The site on this target, a Tat pathway signal sequence domain protein from Actinomycetes, poses a problem of mixed chemistry. Aromatic and aliphatic side chains lie among acidic and basic ones, many of them on loops, so a binder has to cover the greasy parts without stranding a charge or a hydrogen-bonding group.

The target sequence was: MTHNSHKIPRRALLGGMAASGLAVALAPEAFALPQVPASPIQPSRVQRWSGMRSVNDWPIGAAAAAQTVEGAGIDVTLTTGAPSVVLLHALRRINYELVSLRPGDVAGLQHDRNVASPQRSNLLSGTAFLFRESFLPYGSTGDLFPDEIVVLEDIVAESRGVLAWGGHLKVPDQSLIYLAKGPTSPEVGRLQSHFDMVDHVDASGGAGTINAYLPERRAAALRELRLRRRR

The starting design, a helical minibinder of 79 residues, was: MQELLQEFPEFARAVREAERDHPEWKDDPEVQRLVADAKAFFRRLAALAFKPDADEAELRELRREFRGLQARFRRLLRR

Every structure and every effect on binding described here came from computation, with no experiment behind it. The starting design could not be placed on the target with confidence, and it served as the initial running best against which mutants were compared.

With R13G and D21T in the binder's first helix and V35I and A38P in its third, the predicted hold on the target loosened. Neither parent nor mutant had a reliable pose, so contacts could not explain this, although glycine and proline both tend to destabilize helices.

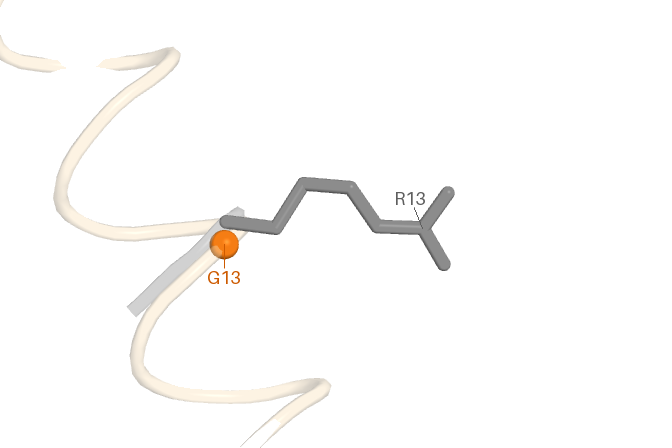
R13G, with the old binder laid onto the new pose and no target residue near enough to draw; close-ups show old side chains in gray, new ones in orange and target residues in blue. Here and below, any dashes link polar atoms that lie close in one sampled model; the text counts only contacts that most of the models share.

Once V15S, E17K and R20E were introduced in the first helix, along with F50Y in the third, the modelled interaction weakened. This mutant reversed two charges and made two hydrophobic positions more polar, but its placement remained uncertain and no single substitution could be blamed.

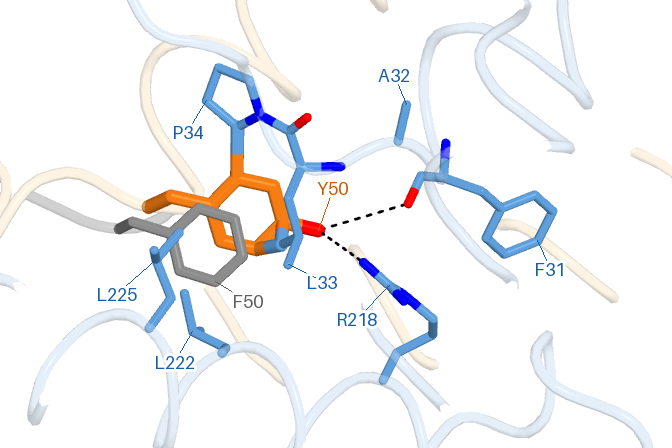
F50Y near target F31, L33, P34 and R218, with the old binder laid onto the new pose.

Upon substitution with R16L, R20V, R43L and F50H, the complex was predicted to form less readily. Trading three arginines for aliphatic residues made the binder greasier and less positive without giving it a definite place to sit.

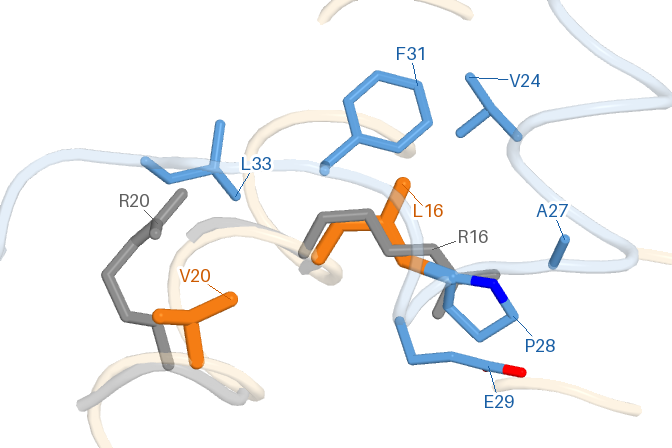
R16L and R20V near target V24, A27, F31 and L33, with the old binder laid onto the new pose.

With F8V and R16K, both in the first helix, the computed hold slackened. One substitution shrank a hydrophobic side chain, and the other kept a positive charge while giving up the guanidinium group. Again there were no trustworthy contacts to interpret.

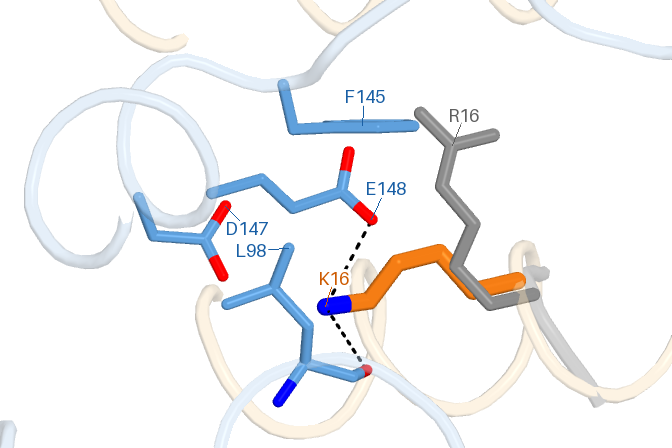
R16K near target L98, F145, D147 and E148, with the old binder laid onto the new pose.

Once R16S, R20M, A38G and A47L were in place, the predicted interaction grew weaker. Two more arginine replacements and a flexible glycine in the third helix left the binding mode unresolved, and the cause of the decline with it.

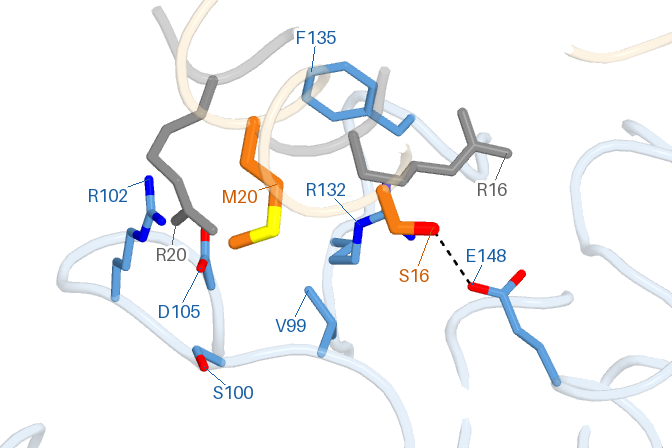
R20M and R16S near target V99, R102, D105, R132 and F135.

Upon introduction of F8M, V15E, R16Y and R43F, the complex was expected to form less readily. This mutant exchanged two arginines for aromatics and added an acid to the first helix, and it too lacked a dependable pose. The starting design remained the running best.

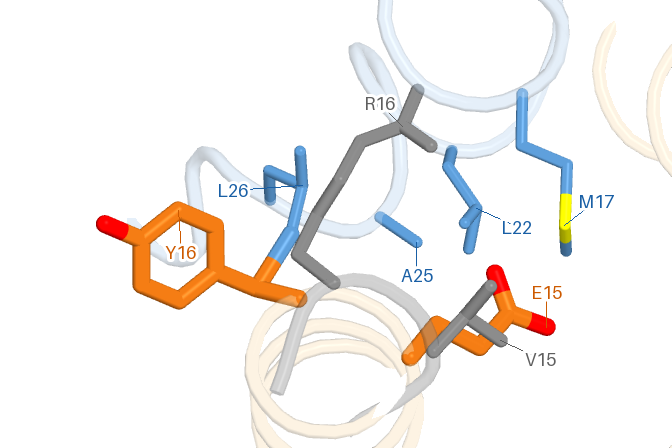
R16Y and V15E near target M17, L22, A25 and L26, with the old binder laid onto the new pose.

With A12S in the first helix and A38I in the third, the predicted hold tightened greatly. A defined pose now emerged, in which binder S12 and I38 both lay against target F145, and the serine also formed a hydrogen bond with target D147. A small hydroxyl plausibly suited a spot where an aromatic ring and a carboxylate stood close together, while isoleucine could cover more of the ring than alanine. The two substitutions shared the credit, and both were carried forward in the new running best.

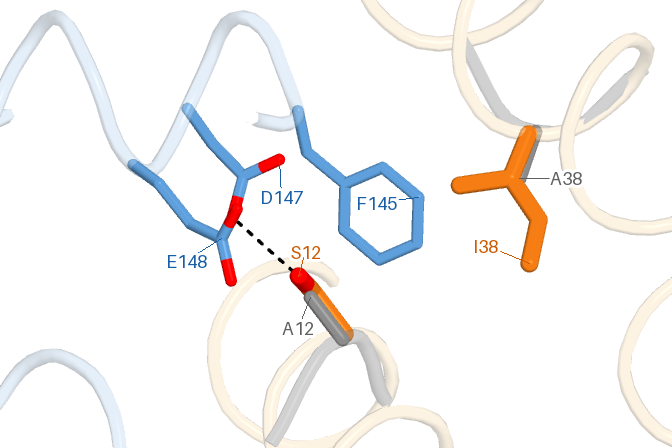
A12S and A38I beside target F145, D147 and E148, with the old binder laid onto the new pose.

Once K51R was introduced in a binder loop and E58A in the fourth helix, the modelled interaction persisted essentially unaltered. Neither original residue had touched the target consistently. The new arginine only grazed target V24 and the alanine stayed clear, while binder R43 picked up a contact with target L33. These positions seemed peripheral, and neither substitution was kept.

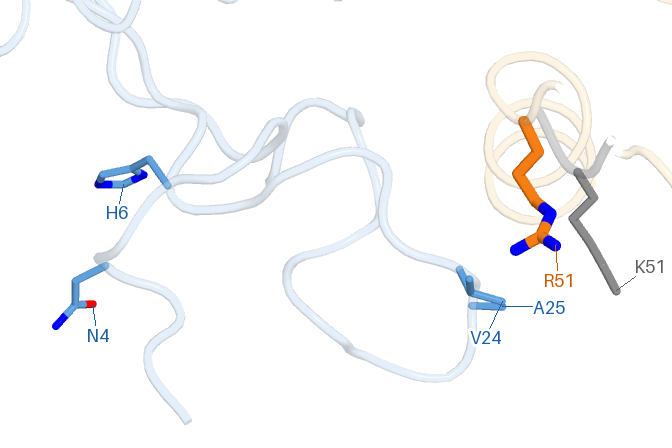
K51R near target N4, H6, V24 and A25.

Upon substitution with K39E and A46V in the third helix, the complex was predicted to form less readily. Binder K39 had hydrogen-bonded to the backbone of target G142 and rested along F145 and P146. Glutamate, which cannot donate a hydrogen bond to a carbonyl, kept P146 but otherwise met target R11, and position 46 moved from target F31 to L22. In the shifted pose, binder L5 reached target N211, L214 and P215, but binder V15 left F145 and binder R16 lost target F135 and the D143 backbone. The new contacts apparently did not repay the loosened grip on the F145 loop, and the mutant was discarded.

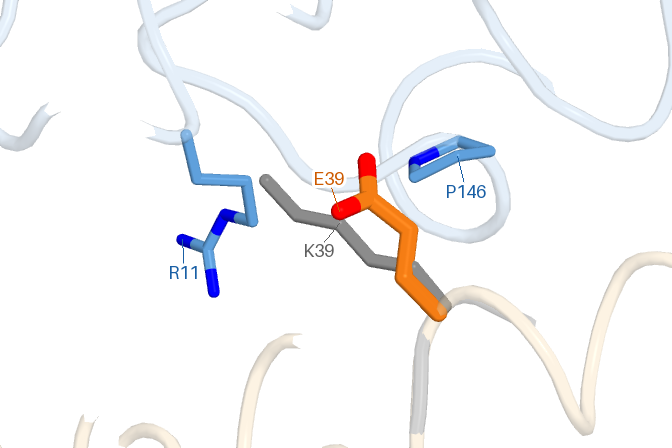
K39E beside target R11 and P146, with the old binder laid onto the new pose.

With the reversions S12A and I38A, together with F50W and K51A, the computed hold loosened. Binder A12 still touched target F145 but could not hydrogen-bond to D147, and A38 scarcely reached the ring. Binder F50 had lain against target A30, F31 and P215, whereas the tryptophan met F31, L33, Y213 and R218 and bonded to the Y213 backbone. Position 51 stayed out of contact. As the pose moved, binder R16 gained target V99 but approached the like charge of R132, while binder R20 lost R132 and F42 lost target V150. The reversions were the likeliest cause, though the effect of the tryptophan could not be separated from theirs. The running best stood.

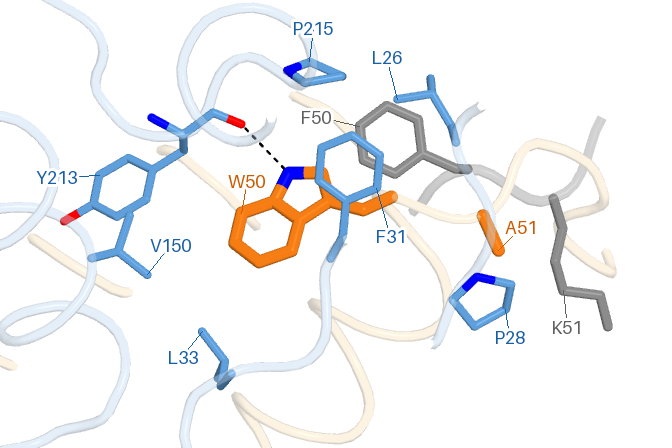
F50W and K51A near target F31, L33, Y213 and P215.

Once F8E, R13H, K39E and F42W were introduced, the predicted interaction weakened sharply. No reliable pose survived. Binder F8 had lain against target D147, where a glutamate would probably be repelled, and R13 had touched target L98. The K39 bond to the G142 backbone was again given up. Binder F42 had nestled among target L33, P146, D147, V150 and Y213, a space that may have been too tight for tryptophan. Any of these could have contributed, and none was retained.

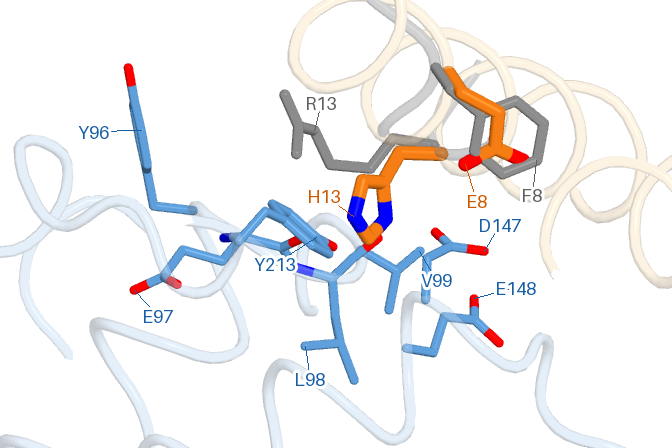
R13H and F8E near target Y96, L98, D147 and Y213, with the mutant laid onto the earlier design's pose.

Upon substitution with S12N and R13F, the complex was expected to form far less readily. The local contacts did not explain this well: asparagine preserved the F145 contact and the D147 hydrogen bond, and phenylalanine spread from target L98 over the whole stretch from Y96 to S100. The pose shifted, however, separating binder V15 from target F145 and binder R16 from F135. The bulkier pair may have levered the first helix out of position, and the running best was unchanged.

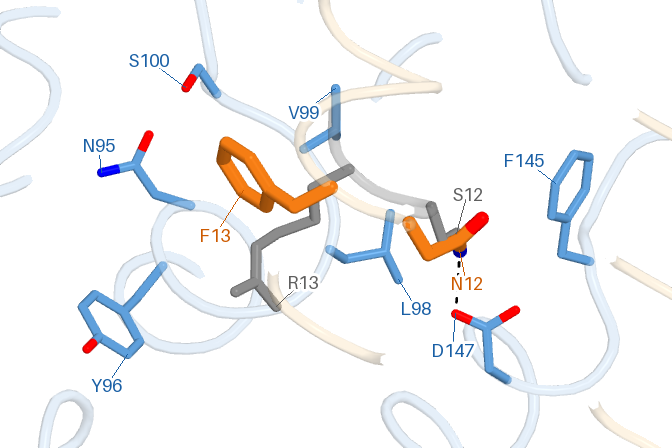
R13F and S12N beside target Y96, L98, V99, F145 and D147.

With S12A, R13K, I38A and F42Y, the modelled hold loosened drastically. The binder could no longer be placed with confidence. The same two reversions had earlier left a pose standing, albeit with different companions, so the lysine at 13 or the tyrosine at 42 probably added to the damage. A hydroxyl could be costly in the largely nonpolar surroundings of binder F42. This mutant was also set aside.

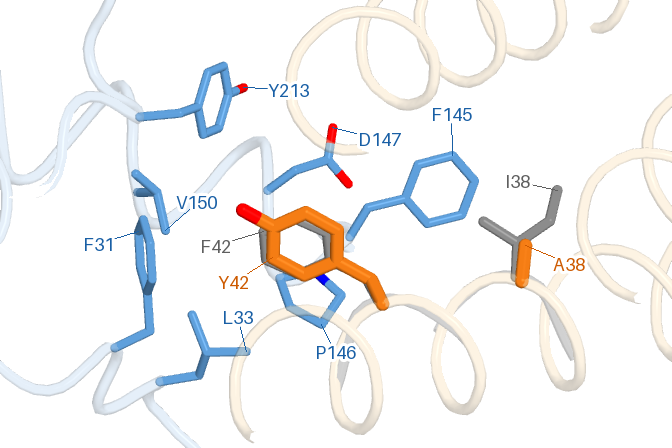
F42Y and I38A near target F145, P146, D147, V150 and Y213, with the mutant laid onto the earlier design's pose.

Once V35K and F50W were introduced in the third helix, the predicted interaction strengthened. Lysine kept the contact that valine had made with target F145, as its aliphatic stem allows, and brought a positive charge to an acidic loop. Tryptophan gave up target A30 and F31, retained P215, and added A27, R218 and a hydrogen bond to the Y213 backbone, something a phenylalanine ring cannot offer. Neither substitution was tested alone, but the result suggested that the earlier F50W mutant had suffered from its other changes. Both were carried into the new running best.

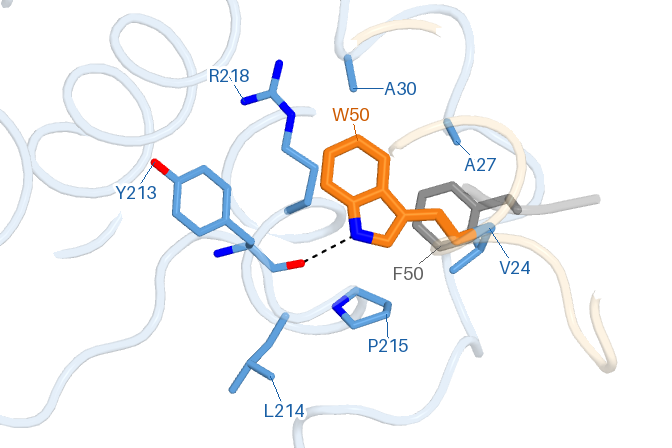
F50W near target A27, Y213, P215 and R218.

Upon introduction of F8M, R20Y, A46L and A47E, the complex was predicted to form much more readily. Binder R20 had made a salt bridge with target D105 and a hydrogen bond to the S100 backbone, but it was pressed against the like charges of target R102 and R132. Tyrosine lay against R102, D105 and F135 and hydrogen-bonded to both D105 and R132, presumably relieving the repulsion while still satisfying the polar groups. Binder M8 kept target D147 and added Y213. L46 settled on target F31 and P146, where alanine had only brushed F31, and E47, unlike its predecessor, just reached A30 and F31.

The pose adjusted as well. Binder S12 gained packing against target F145 and E148, R13 moved from target E97 and L98 to V99, and R16 lost F135. All four substitutions were kept, and the gain belonged to them as a group.

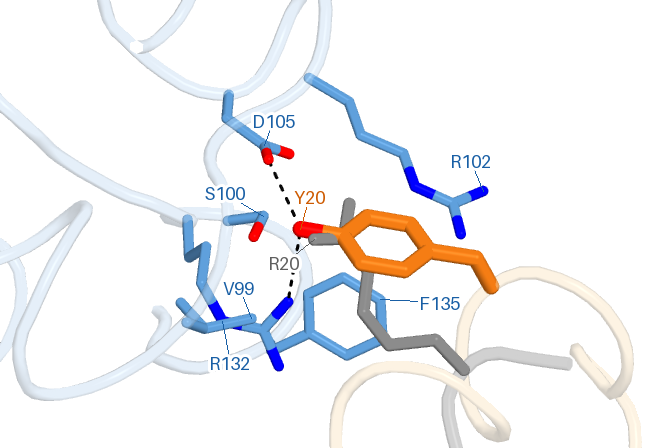
R20Y among target S100, R102, D105, R132 and F135.

That mutant was the best design overall, with a confidently modelled interface and far better predicted binding than the start. It carried F8M, A12S, R20Y, V35K, A38I, A46L, A47E and F50W.

Its sequence was: MQELLQEMPEFSRAVREAEYDHPEWKDDPEVQRLKADIKAFFRRLLELAWKPDADEAELRELRREFRGLQARFRRLLRR

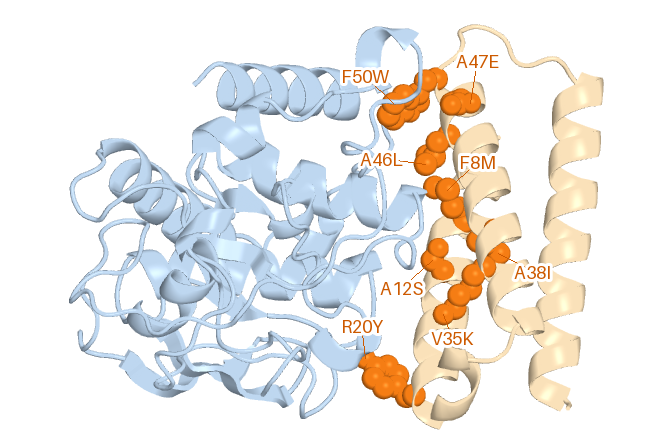
The whole final complex, with the target in pale blue, the binder in pale orange and the side chains that differ from the start as orange spheres.

The predictions favored, above all, a binder whose first and third helices closed around target F145. That called for a small hydrogen-bond donor at binder position 12 to meet target D147, aliphatic side chains at 15 and 38, and long basic residues for the surrounding loop. In the final model, binder R16 formed salt bridges with target D143 and E148, K35 paired with D143, and K39 bonded to the G142 backbone. Binder R13 hydrogen-bonded to target S100 and the backbone of N95 and Y96.

On one flank, the models favored a neutral, hydrogen-bonding aromatic at binder position 20, with the acidic E17 and E19 facing target R102 and R132. On the other, they favored hydrophobic cover: methionine at 8 against target Y213, phenylalanine at 42 against P146, leucine at 46 against F31, and tryptophan at 50 against P215 and R218, with a bond to the Y213 backbone.

The changes to avoid were an acid at binder position 8 or 39, extra bulk at 12 or 42, replacement of R13, and a return to alanine at 12 and 38. Each of those cautions was inferred from mutants with several substitutions, so the computed evidence supported the overall arrangement more firmly than any single residue.